Q: What is the target, and where does the antibody Fv sit on it?
Target: MDRLKAMCEQKLYSSISVQTVAATLALAEQHHCVALKDACLRFLSSRDVRRAVKATRGFKNLETSCPSVVMEFFDMAAPLP
Starting design: VH: EVKLEESGGGLVQPGGSMKLSCAASGFTSGLREVDWVRQSPEKGLEWVAEIDKASSSNAIHYAESVKGRFTVSRDDSKSSVYLQMNSLRAEDTGIYYCSGGYGRYWGQGTLVTVSA VL: QVVLTQSPGIMSASPGEKVTITCSASSSVSSIYWFQQKPGTSPKLWIYSTSLLASGVPARFRGSGSGTSYSLTISRMEAEDAATYYCQQEGLDTWTFGGGTKLEIK

Predicted complex (target, then binder):
Amino acid sequence: MDRLKAMCEQKLYSSISVQTVAATLALAEQHHCVALKDACLRFLSSRDVRRAVKATRGFKNLETSCPSVVMEFFDMAAPLP
Amino acid sequence: EVKLEESGGGLVQPGGSMKLSCAASGFTSGLREVDWVRQSPEKGLEWVAEIDKASSSNAIHYAESVKGRFTVSRDDSKSSVYLQMNSLRAEDTGIYYCSGGYGRYWGQGTLVTVSA
Amino acid sequence: QVVLTQSPGIMSASPGEKVTITCSASSSVSSIYWFQQKPGTSPKLWIYSTSLLASGVPARFRGSGSGTSYSLTISRMEAEDAATYYCQQEGLDTWTFGGGTKLEIK
Repeated sequence: MDRLKAMCEQKLYSSISVQTVAATLALAEQHHCVALKDACLRFLSSRDVRRAVKATRGFKNLETSCPSVVMEFFDMAAPLP
Repeated sequence: EVKLEESGGGLVQPGGSMKLSCAASGFTSGLREVDWVRQSPEKGLEWVAEIDKASSSNAIHYAESVKGRFTVSRDDSKSSVYLQMNSLRAEDTGIYYCSGGYGRYWGQGTLVTVSA
Repeated sequence: QVVLTQSPGIMSASPGEKVTITCSASSSVSSIYWFQQKPGTSPKLWIYSTSLLASGVPARFRGSGSGTSYSLTISRMEAEDAATYYCQQEGLDTWTFGGGTKLEIK
């Protein structure tokens, strides 16, 4: 039963912010949480938000630990083919 | 295939005006962020302006050197971005590129020459 | 505004030499991007987020640095690496570019 997983995802949804979104996106990718990943990407939809997120410690940690998620972050700047 | 193509460059006198176009093709979600970057032998690469997608928090920004003279705009129905350049000066001479995807995509550039 | 200063402005290297190009920022930045440009062509994204190689970039390239000091290194120079390299940043500010480093093959 995935009730506990759903409750954890709801807490992460409610905490999406400039300071947390990089780490949350990494967790969502690692655990294949499609809905949570989509929520992070929607939060990252504007360039001013992405600019602010790039300056956070969470994003800096991501650059060293999860390069594939960094690529996903940059894909938000260009529409997919 | 994703492509960006600039057009509209040419020769113009100081004080004149010119409008550049950046046409995009191959983007399934439409055109998102675009940056205008110019290049000259003396200054190298120089960022000029950016425009985010219209549905985003309206981020249009200009380099200090072009504020008040240049205006960026977009027409999503034509997958195009425009750079209106007014009050042109000799130092505006250069190759103008449009770029997307944090520099992942670049057009071929269009030459703007501001000379008497 | 952040000023990026590249060094050297021009350099030459023989095939097989190690090459290091530096980029200094006037104030701390979160990361540096590197672009390669050959004559008559548009710039190409070469290294993003300081150390991550763009698609198709040979493994002999390495990016590193933090704060105000960054570098691009080629472990063994090849003729195809002759190009101009620009560093660039976008933290909380808009894009700024370094002045470029022209790398020539001997």

A: It is a BPM/SPOP BACK domain-containing protein from the grass family, Poaceae, possibly just one domain of it. The site is mostly helical, running from S45 to a loop ending at P81. All structures and binding effects here come from prediction, not laboratory tests. Binder residues are marked heavy or light, and unmarked residues are the target's. Numbering is sequential along each chain, not by an antibody scheme.

Q: The first trial is heavy R104Y, in CDR-H3, where the arginine forms a salt bridge with D75. What is the net effect on binding?

A: A large predicted loss. The model cannot place the variant reliably, so its contacts are unknown. Losing the charge pair with D75 is a plausible cause.

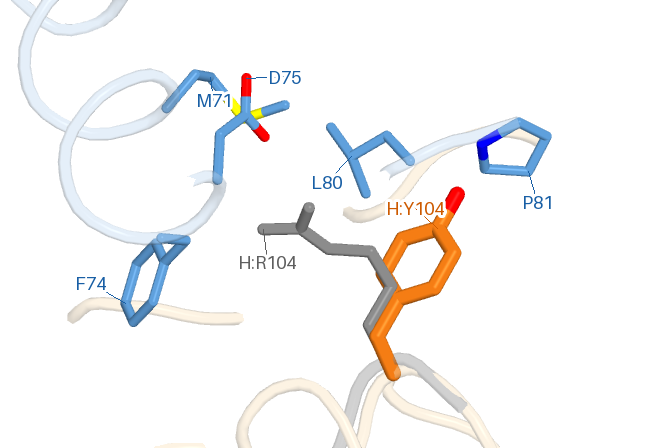
Heavy R104Y near F74 and D75, with the old side chain gray, the new one orange and target residues blue. Each close-up shows one of several predicted models, with close polar atoms joined by dashes; a bond that most other predictions lack is treated as absent in the text.

Q: Heavy Y102, also in CDR-H3, hydrogen-bonds to R50 and rests against F74 and A77. Can I order heavy Y102N without worrying about losing binding?

A: Yes, predicted binding holds steady. Asparagine gives up those contacts but hydrogen-bonds to R47, which may compensate. The starting design remains the incumbent, the best so far.

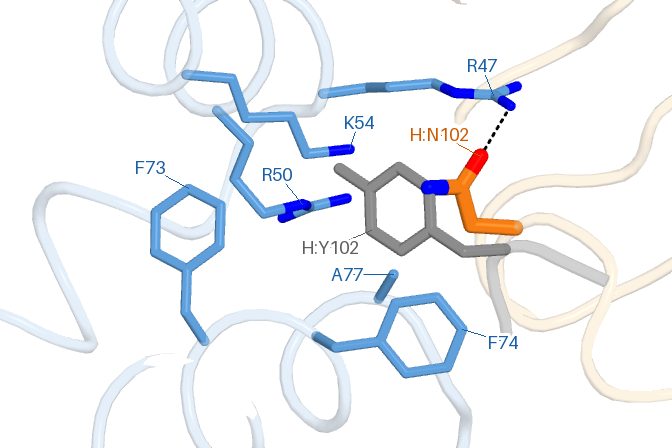
Heavy Y102N near R47, R50, F74 and A77.

Q: Heavy L31E+Y102E changes that tyrosine and a CDR-H1 leucine with no stable target contact. Keep or toss?

A: Keep; predicted binding improves, and this becomes the incumbent. Heavy E102 forms salt bridges with R47, R50 and K54 while still lying against F74 and A77. Heavy E31 finds no lasting partner. Added negative charge may suit this basic patch, but neither mutation can be credited alone.

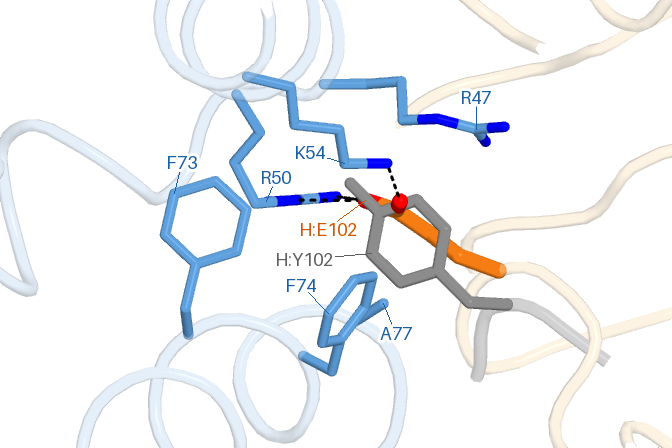
Heavy Y102E near R47, R50, K54 and F74.

Q: In CDR-H2, heavy S56 now hydrogen-bonds to the backbone of S45. Tell me plainly whether heavy S56N helps or harms.

A: Neither, really, in the prediction. Asparagine keeps that bond and adds contact with S46, apparently too little to matter. The incumbent stays.

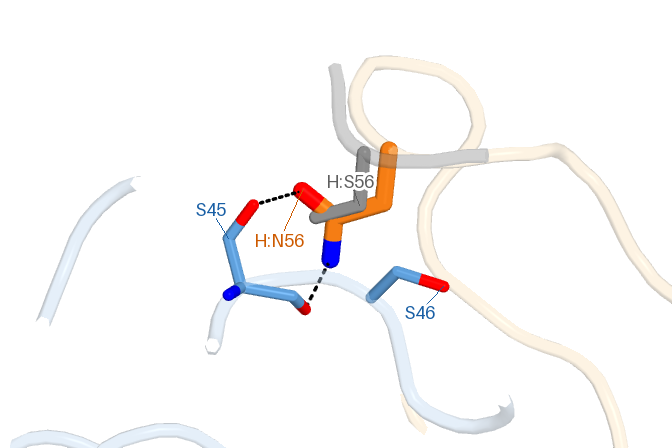
Heavy S56N beside S45 and S46.

Q: Heavy G101 grazes A77 and A78, while light E90, in CDR-L3, forms salt bridges with R47, R51 and K54. Judge heavy G101S + light E90L: does binding drop?

A: Yes, predicted binding drops sharply. Leucine still touches R51 but cannot pair charges, and the serine only brushes F74 and D75. The lost salt bridges are the likelier cause, though the mutations are not separated.

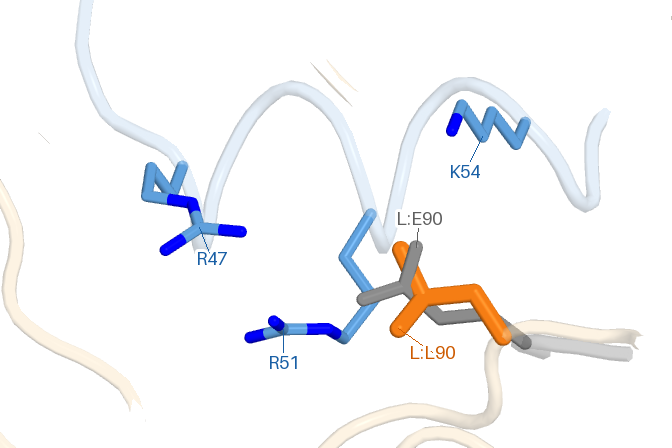
Light E90L near R47, R51 and K54.

Q: Heavy D35, in CDR-H1, pairs with R47, and light S49, in CDR-L2, hydrogen-bonds to E63. What is the net effect of heavy D35T + light S49K?

A: A large predicted loss, with no trustworthy model of the complex. Threonine removes a charge partner for R47, and lysine is much longer than serine; either could be responsible.

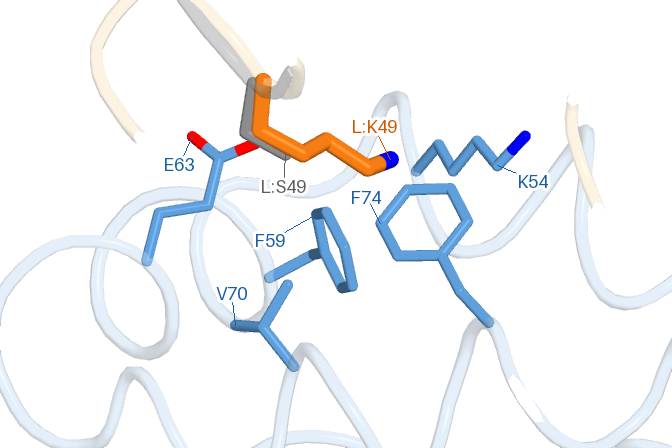
Light S49K, laid onto the earlier design's pose, near F59, E63 and F74.

Q: Heavy D52, in CDR-H2, hydrogen-bonds to the R47 backbone, and heavy E102 pairs with R47, R50 and K54. Can I safely order heavy D52S+E102Q?

A: No, binding is expected to drop. Serine hardly reaches R47, and glutamine retains only the A77 contact. Removing both acids beside a basic patch may be the cost.

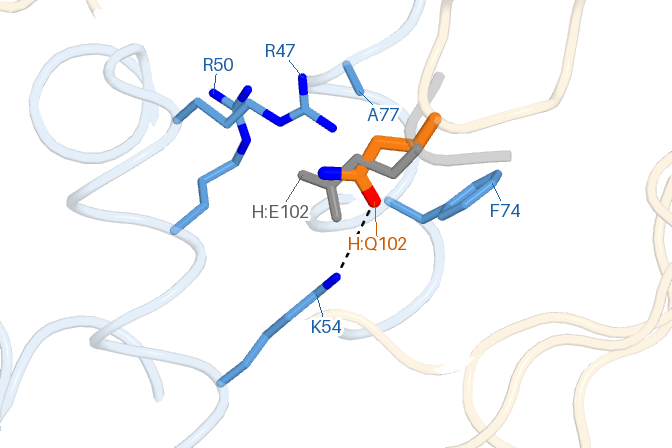
Heavy E102Q near R47, R50, K54 and A77.

Q: Heavy E102Y alone trades those salt bridges for the original tyrosine. Keep or toss?

A: Either; predicted binding is about the same, so the incumbent retains glutamate. Tyrosine again hydrogen-bonds to R50 and meets F74 and A77. Charge here therefore seems optional, and heavy L31E may have contributed to the earlier gain, though its contacts do not show how.

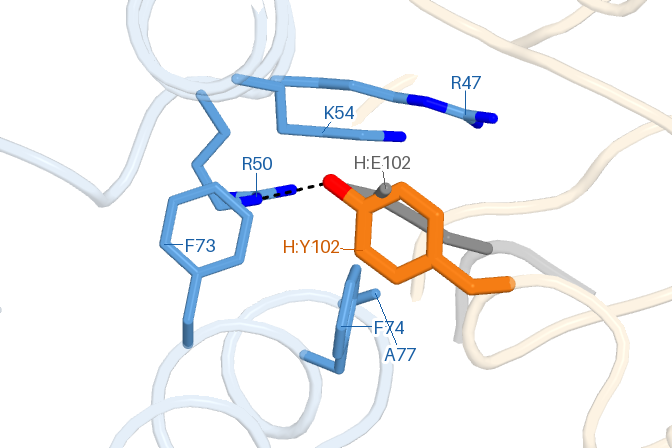
Heavy E102Y near R50, F74 and A77.

Q: Heavy R32, in CDR-H1, has no consistent target contact in the incumbent. Does heavy R32Y help or harm?

A: It helps, by prediction, and gives a new incumbent. Tyrosine only skims A77 and A78, but heavy F27 now meets A78, heavy E33 makes a backbone hydrogen bond with A77, and heavy K53 bonds to the S45 backbone. A neutral ring may let the loop settle better than an arginine does near this basic surface.

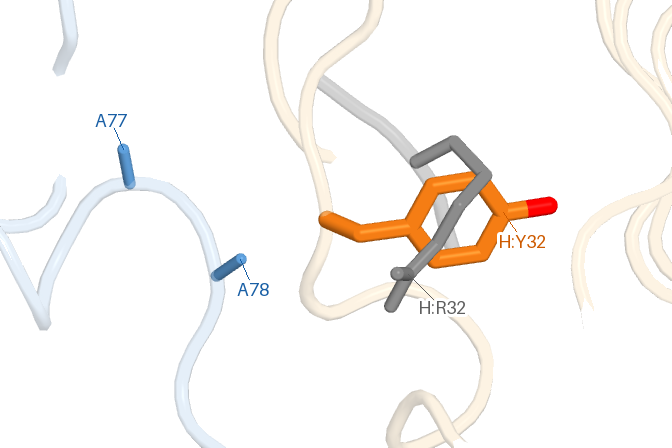
Heavy R32Y beside A77 and A78.

Q: Heavy G101M+R104H replaces the glycine grazing A77 and A78 and the arginine paired with D75. Does binding drop?

A: Yes, in the model it drops. Methionine lies against A77, A78 and P79, and histidine against F74 and A78. However, the D75 salt bridge goes, as does heavy E33's backbone bond with A77. The added packing apparently cannot repay those losses.

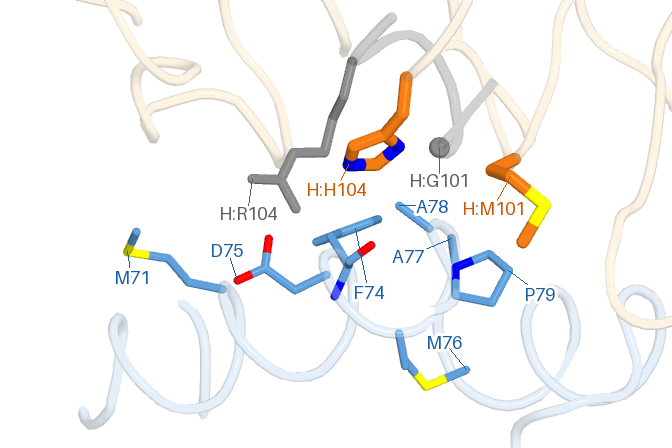
Heavy G101M+R104H near F74, D75, A77, A78 and P79.

Q: Light L52, in CDR-L2, sits against P67 and V70, and light E90 pairs with R47, R51 and K54. What is the net effect of light L52N+E90L?

A: A large predicted loss. Asparagine scarcely reaches P67, and the new leucine scarcely reaches K54. Both trials containing light E90L fall steeply, which points to that acid, although weaker hydrophobic packing may contribute here.

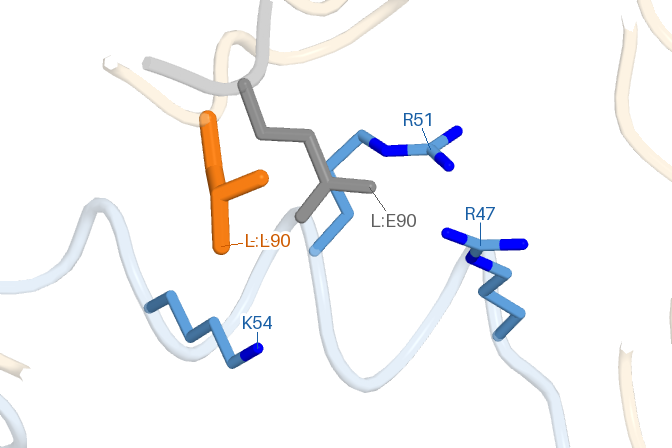
Light E90L near R47, R51 and K54.

Q: Light Y48, in the framework, covers V70, M71 and F74, and light G91 makes a backbone hydrogen bond to R51. Can I order light Y48I+G91P without losing binding?

A: Yes, modelled binding holds steady, though the incumbent stays. Isoleucine keeps M71 and F74, while proline loses the bond to R51. A smaller hydrophobic side chain seems adequate here.

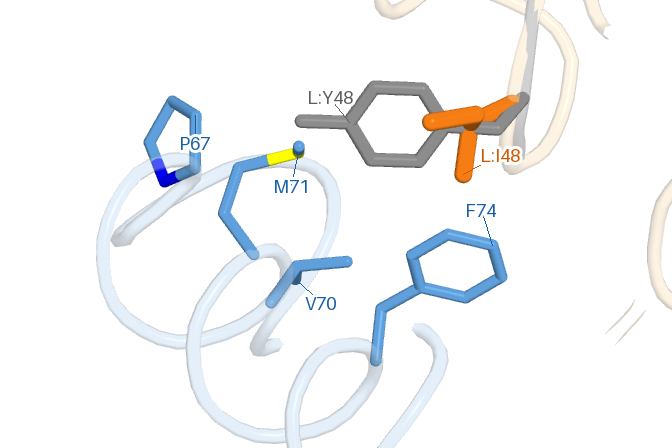
Light Y48I near V70, M71 and F74.

Q: Heavy G26, in CDR-H1, just brushes L80 and P81. Heavy G26S: keep or toss?

A: Toss; predicted binding worsens. Serine makes no stable contact, heavy F27 shifts from A78 to P79, and heavy E33 loses its backbone bond with A77. Glycine may permit a loop shape that serine disfavors.

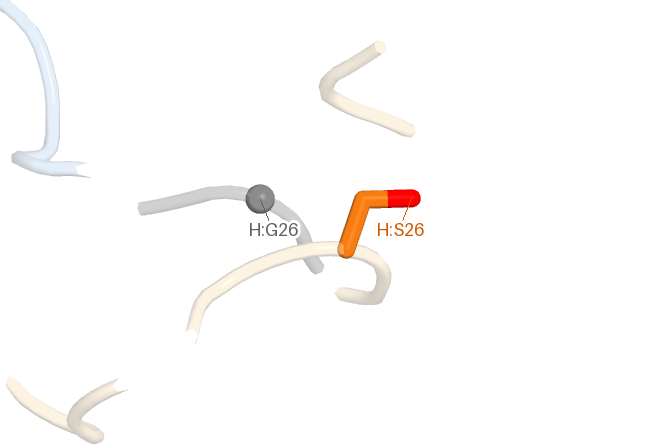
Heavy G26S, with no target residue close enough to be drawn.

Q: Heavy S56 now hydrogen-bonds to the S46 backbone, and light W95, in CDR-L3, has only slight contact with R47. Does heavy S56N + light W95I help or harm?

A: It helps in the prediction, and both mutations join the incumbent. Asparagine hydrogen-bonds to the backbone and side chain of S45 and touches S46. Isoleucine grazes R47 and R51, and light Y33 gains a hydrogen bond to K54. Heavy S56N made little difference on an earlier incumbent, so the gain could come from the isoleucine, the combination or the changed background.

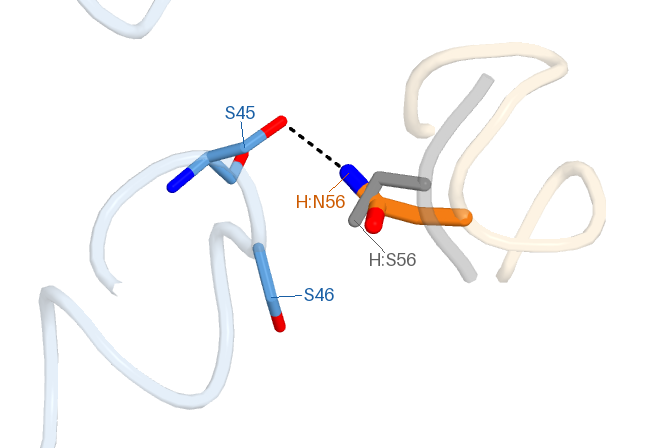
Heavy S56N beside S45 and S46.

Q: Heavy E31 now lightly touches S45 and A77 through P79, and heavy D35 pairs with R47. Judge heavy E31D+D35S: does binding drop?

A: Yes, computed binding drops. The shorter aspartate loses touch, serine offers R47 only a hydrogen bond, and heavy F27 and heavy Y32 leave A78. Both the lost charge pair and the loop shift may matter.

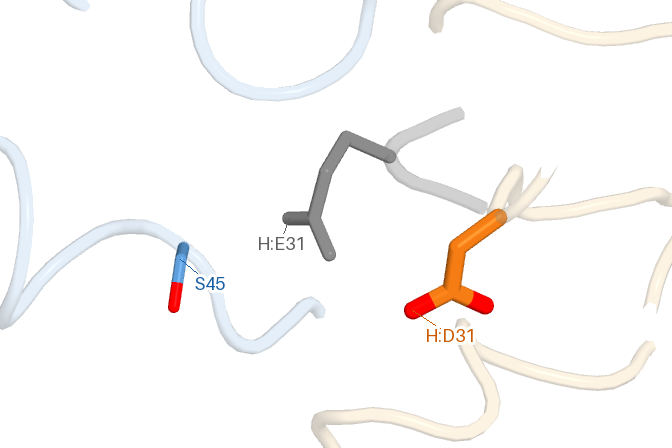
Heavy E31D near S45.

Q: Light S49 hydrogen-bonds to E63 and nestles against F74. What is the net effect of light S49K alone?

A: A large predicted loss. Lysine does form a salt bridge with E63 and touches F59 and F74, but light S30 loses its backbone bond to K60. The space probably suits a small residue, and this mutation could account for the earlier loss alongside heavy D35T.

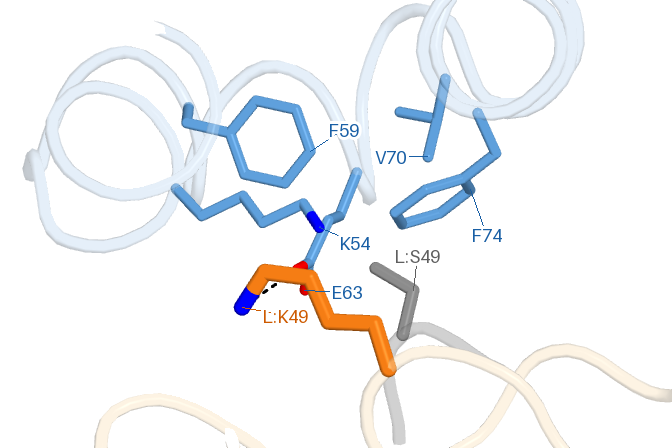
Light S49K near F59, E63 and F74.

Q: Heavy E31 skims S45 and A77 through P79, and light Y48 rests on F74. Can I safely order heavy E31D + light Y48W?

A: No, binding is expected to fall steeply. Tryptophan spreads over V70, M71 and F74, aspartate only grazes P79, and heavy E33 loses its backbone bond with A77. The larger ring may displace the binder, but heavy E31D also appeared in the earlier loss with heavy D35S, so the blame is uncertain.

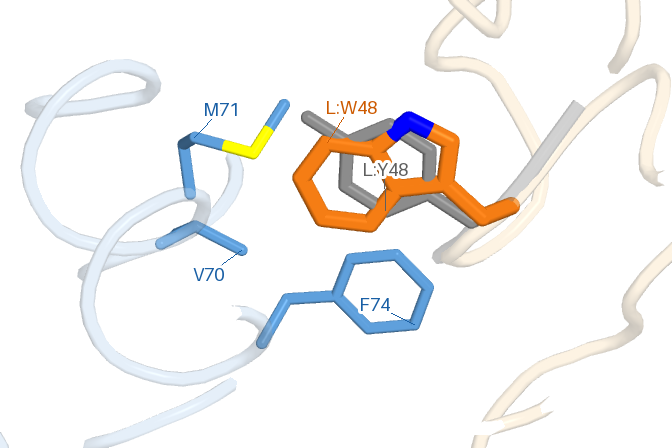
Light Y48W near V70, M71 and F74.

Q: Heavy Y32 lies against A78, and light S30, in CDR-L1, bonds to K60 through its backbone. Heavy Y32D + light S30G: keep or toss?

A: Toss; predicted binding worsens. Glycine preserves the K60 bond, while aspartate makes no lasting contact and heavy E33's backbone bond with A77 goes. That suggests the lost ring is the main cost, without proving it.

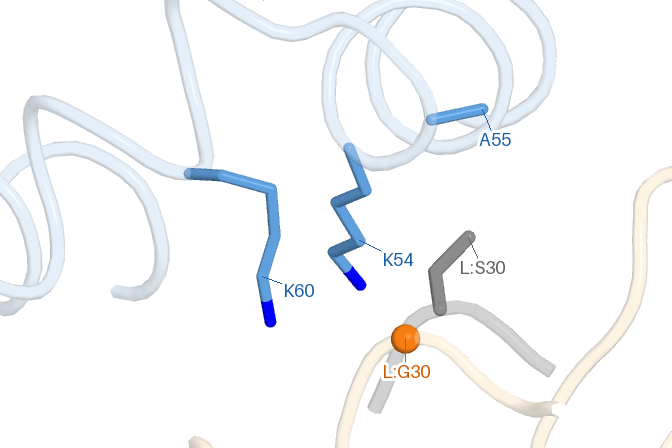
Light S30G near K54, A55 and K60.

Q: Which design is best overall?

A: The one carrying heavy L31E+R32Y+S56N+Y102E and light W95I. It is predicted to bind far better than the start, with a confidently modelled interface.
Final design: VH: EVKLEESGGGLVQPGGSMKLSCAASGFTSGEYEVDWVRQSPEKGLEWVAEIDKASNSNAIHYAESVKGRFTVSRDDSKSSVYLQMNSLRAEDTGIYYCSGGEGRYWGQGTLVTVSA VL: QVVLTQSPGIMSASPGEKVTITCSASSSVSSIYWFQQKPGTSPKLWIYSTSLLASGVPARFRGSGSGTSYSLTISRMEAEDAATYYCQQEGLDTITFGGGTKLEIK

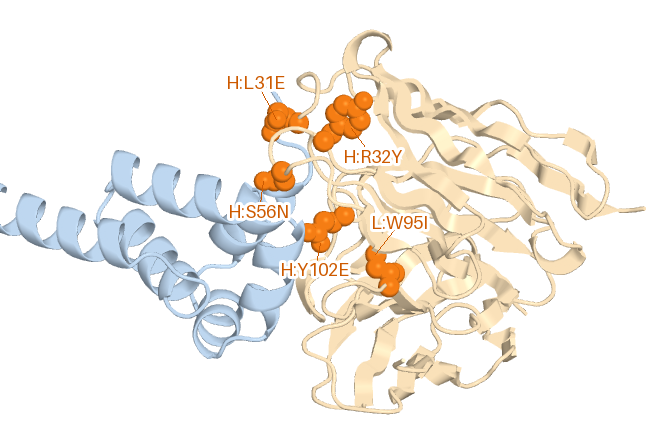
The final complex, with the target pale blue, the binder pale orange and side chains that differ from the start as orange spheres.

Q: What does this target want from a binder?

A: The predictions favor acids facing R47, R50, R51 and K54, supplied by heavy E33, heavy D35, heavy E50 and light E90. Heavy 102 does about equally well with glutamate or tyrosine. D75 favors arginine at heavy 104.

Around P67, V70 and F74, they favor moderate hydrophobic side chains, such as leucine at light 52 and tyrosine or isoleucine at light 48, with a small serine at light 49 beside E63. Near A77 and A78, they favor glycine at heavy 26, glutamate at heavy 31 and tyrosine at heavy 32, in a loop that keeps heavy E33's backbone close to the target. Heavy N56 provides hydrogen bonds to S45.

They argue against stripping acids from around the basic patch, removing the D75 partner, putting lysine at light 49 and, less certainly, enlarging light 48 or heavy 101. Extra contacts alone do not ensure better predicted binding.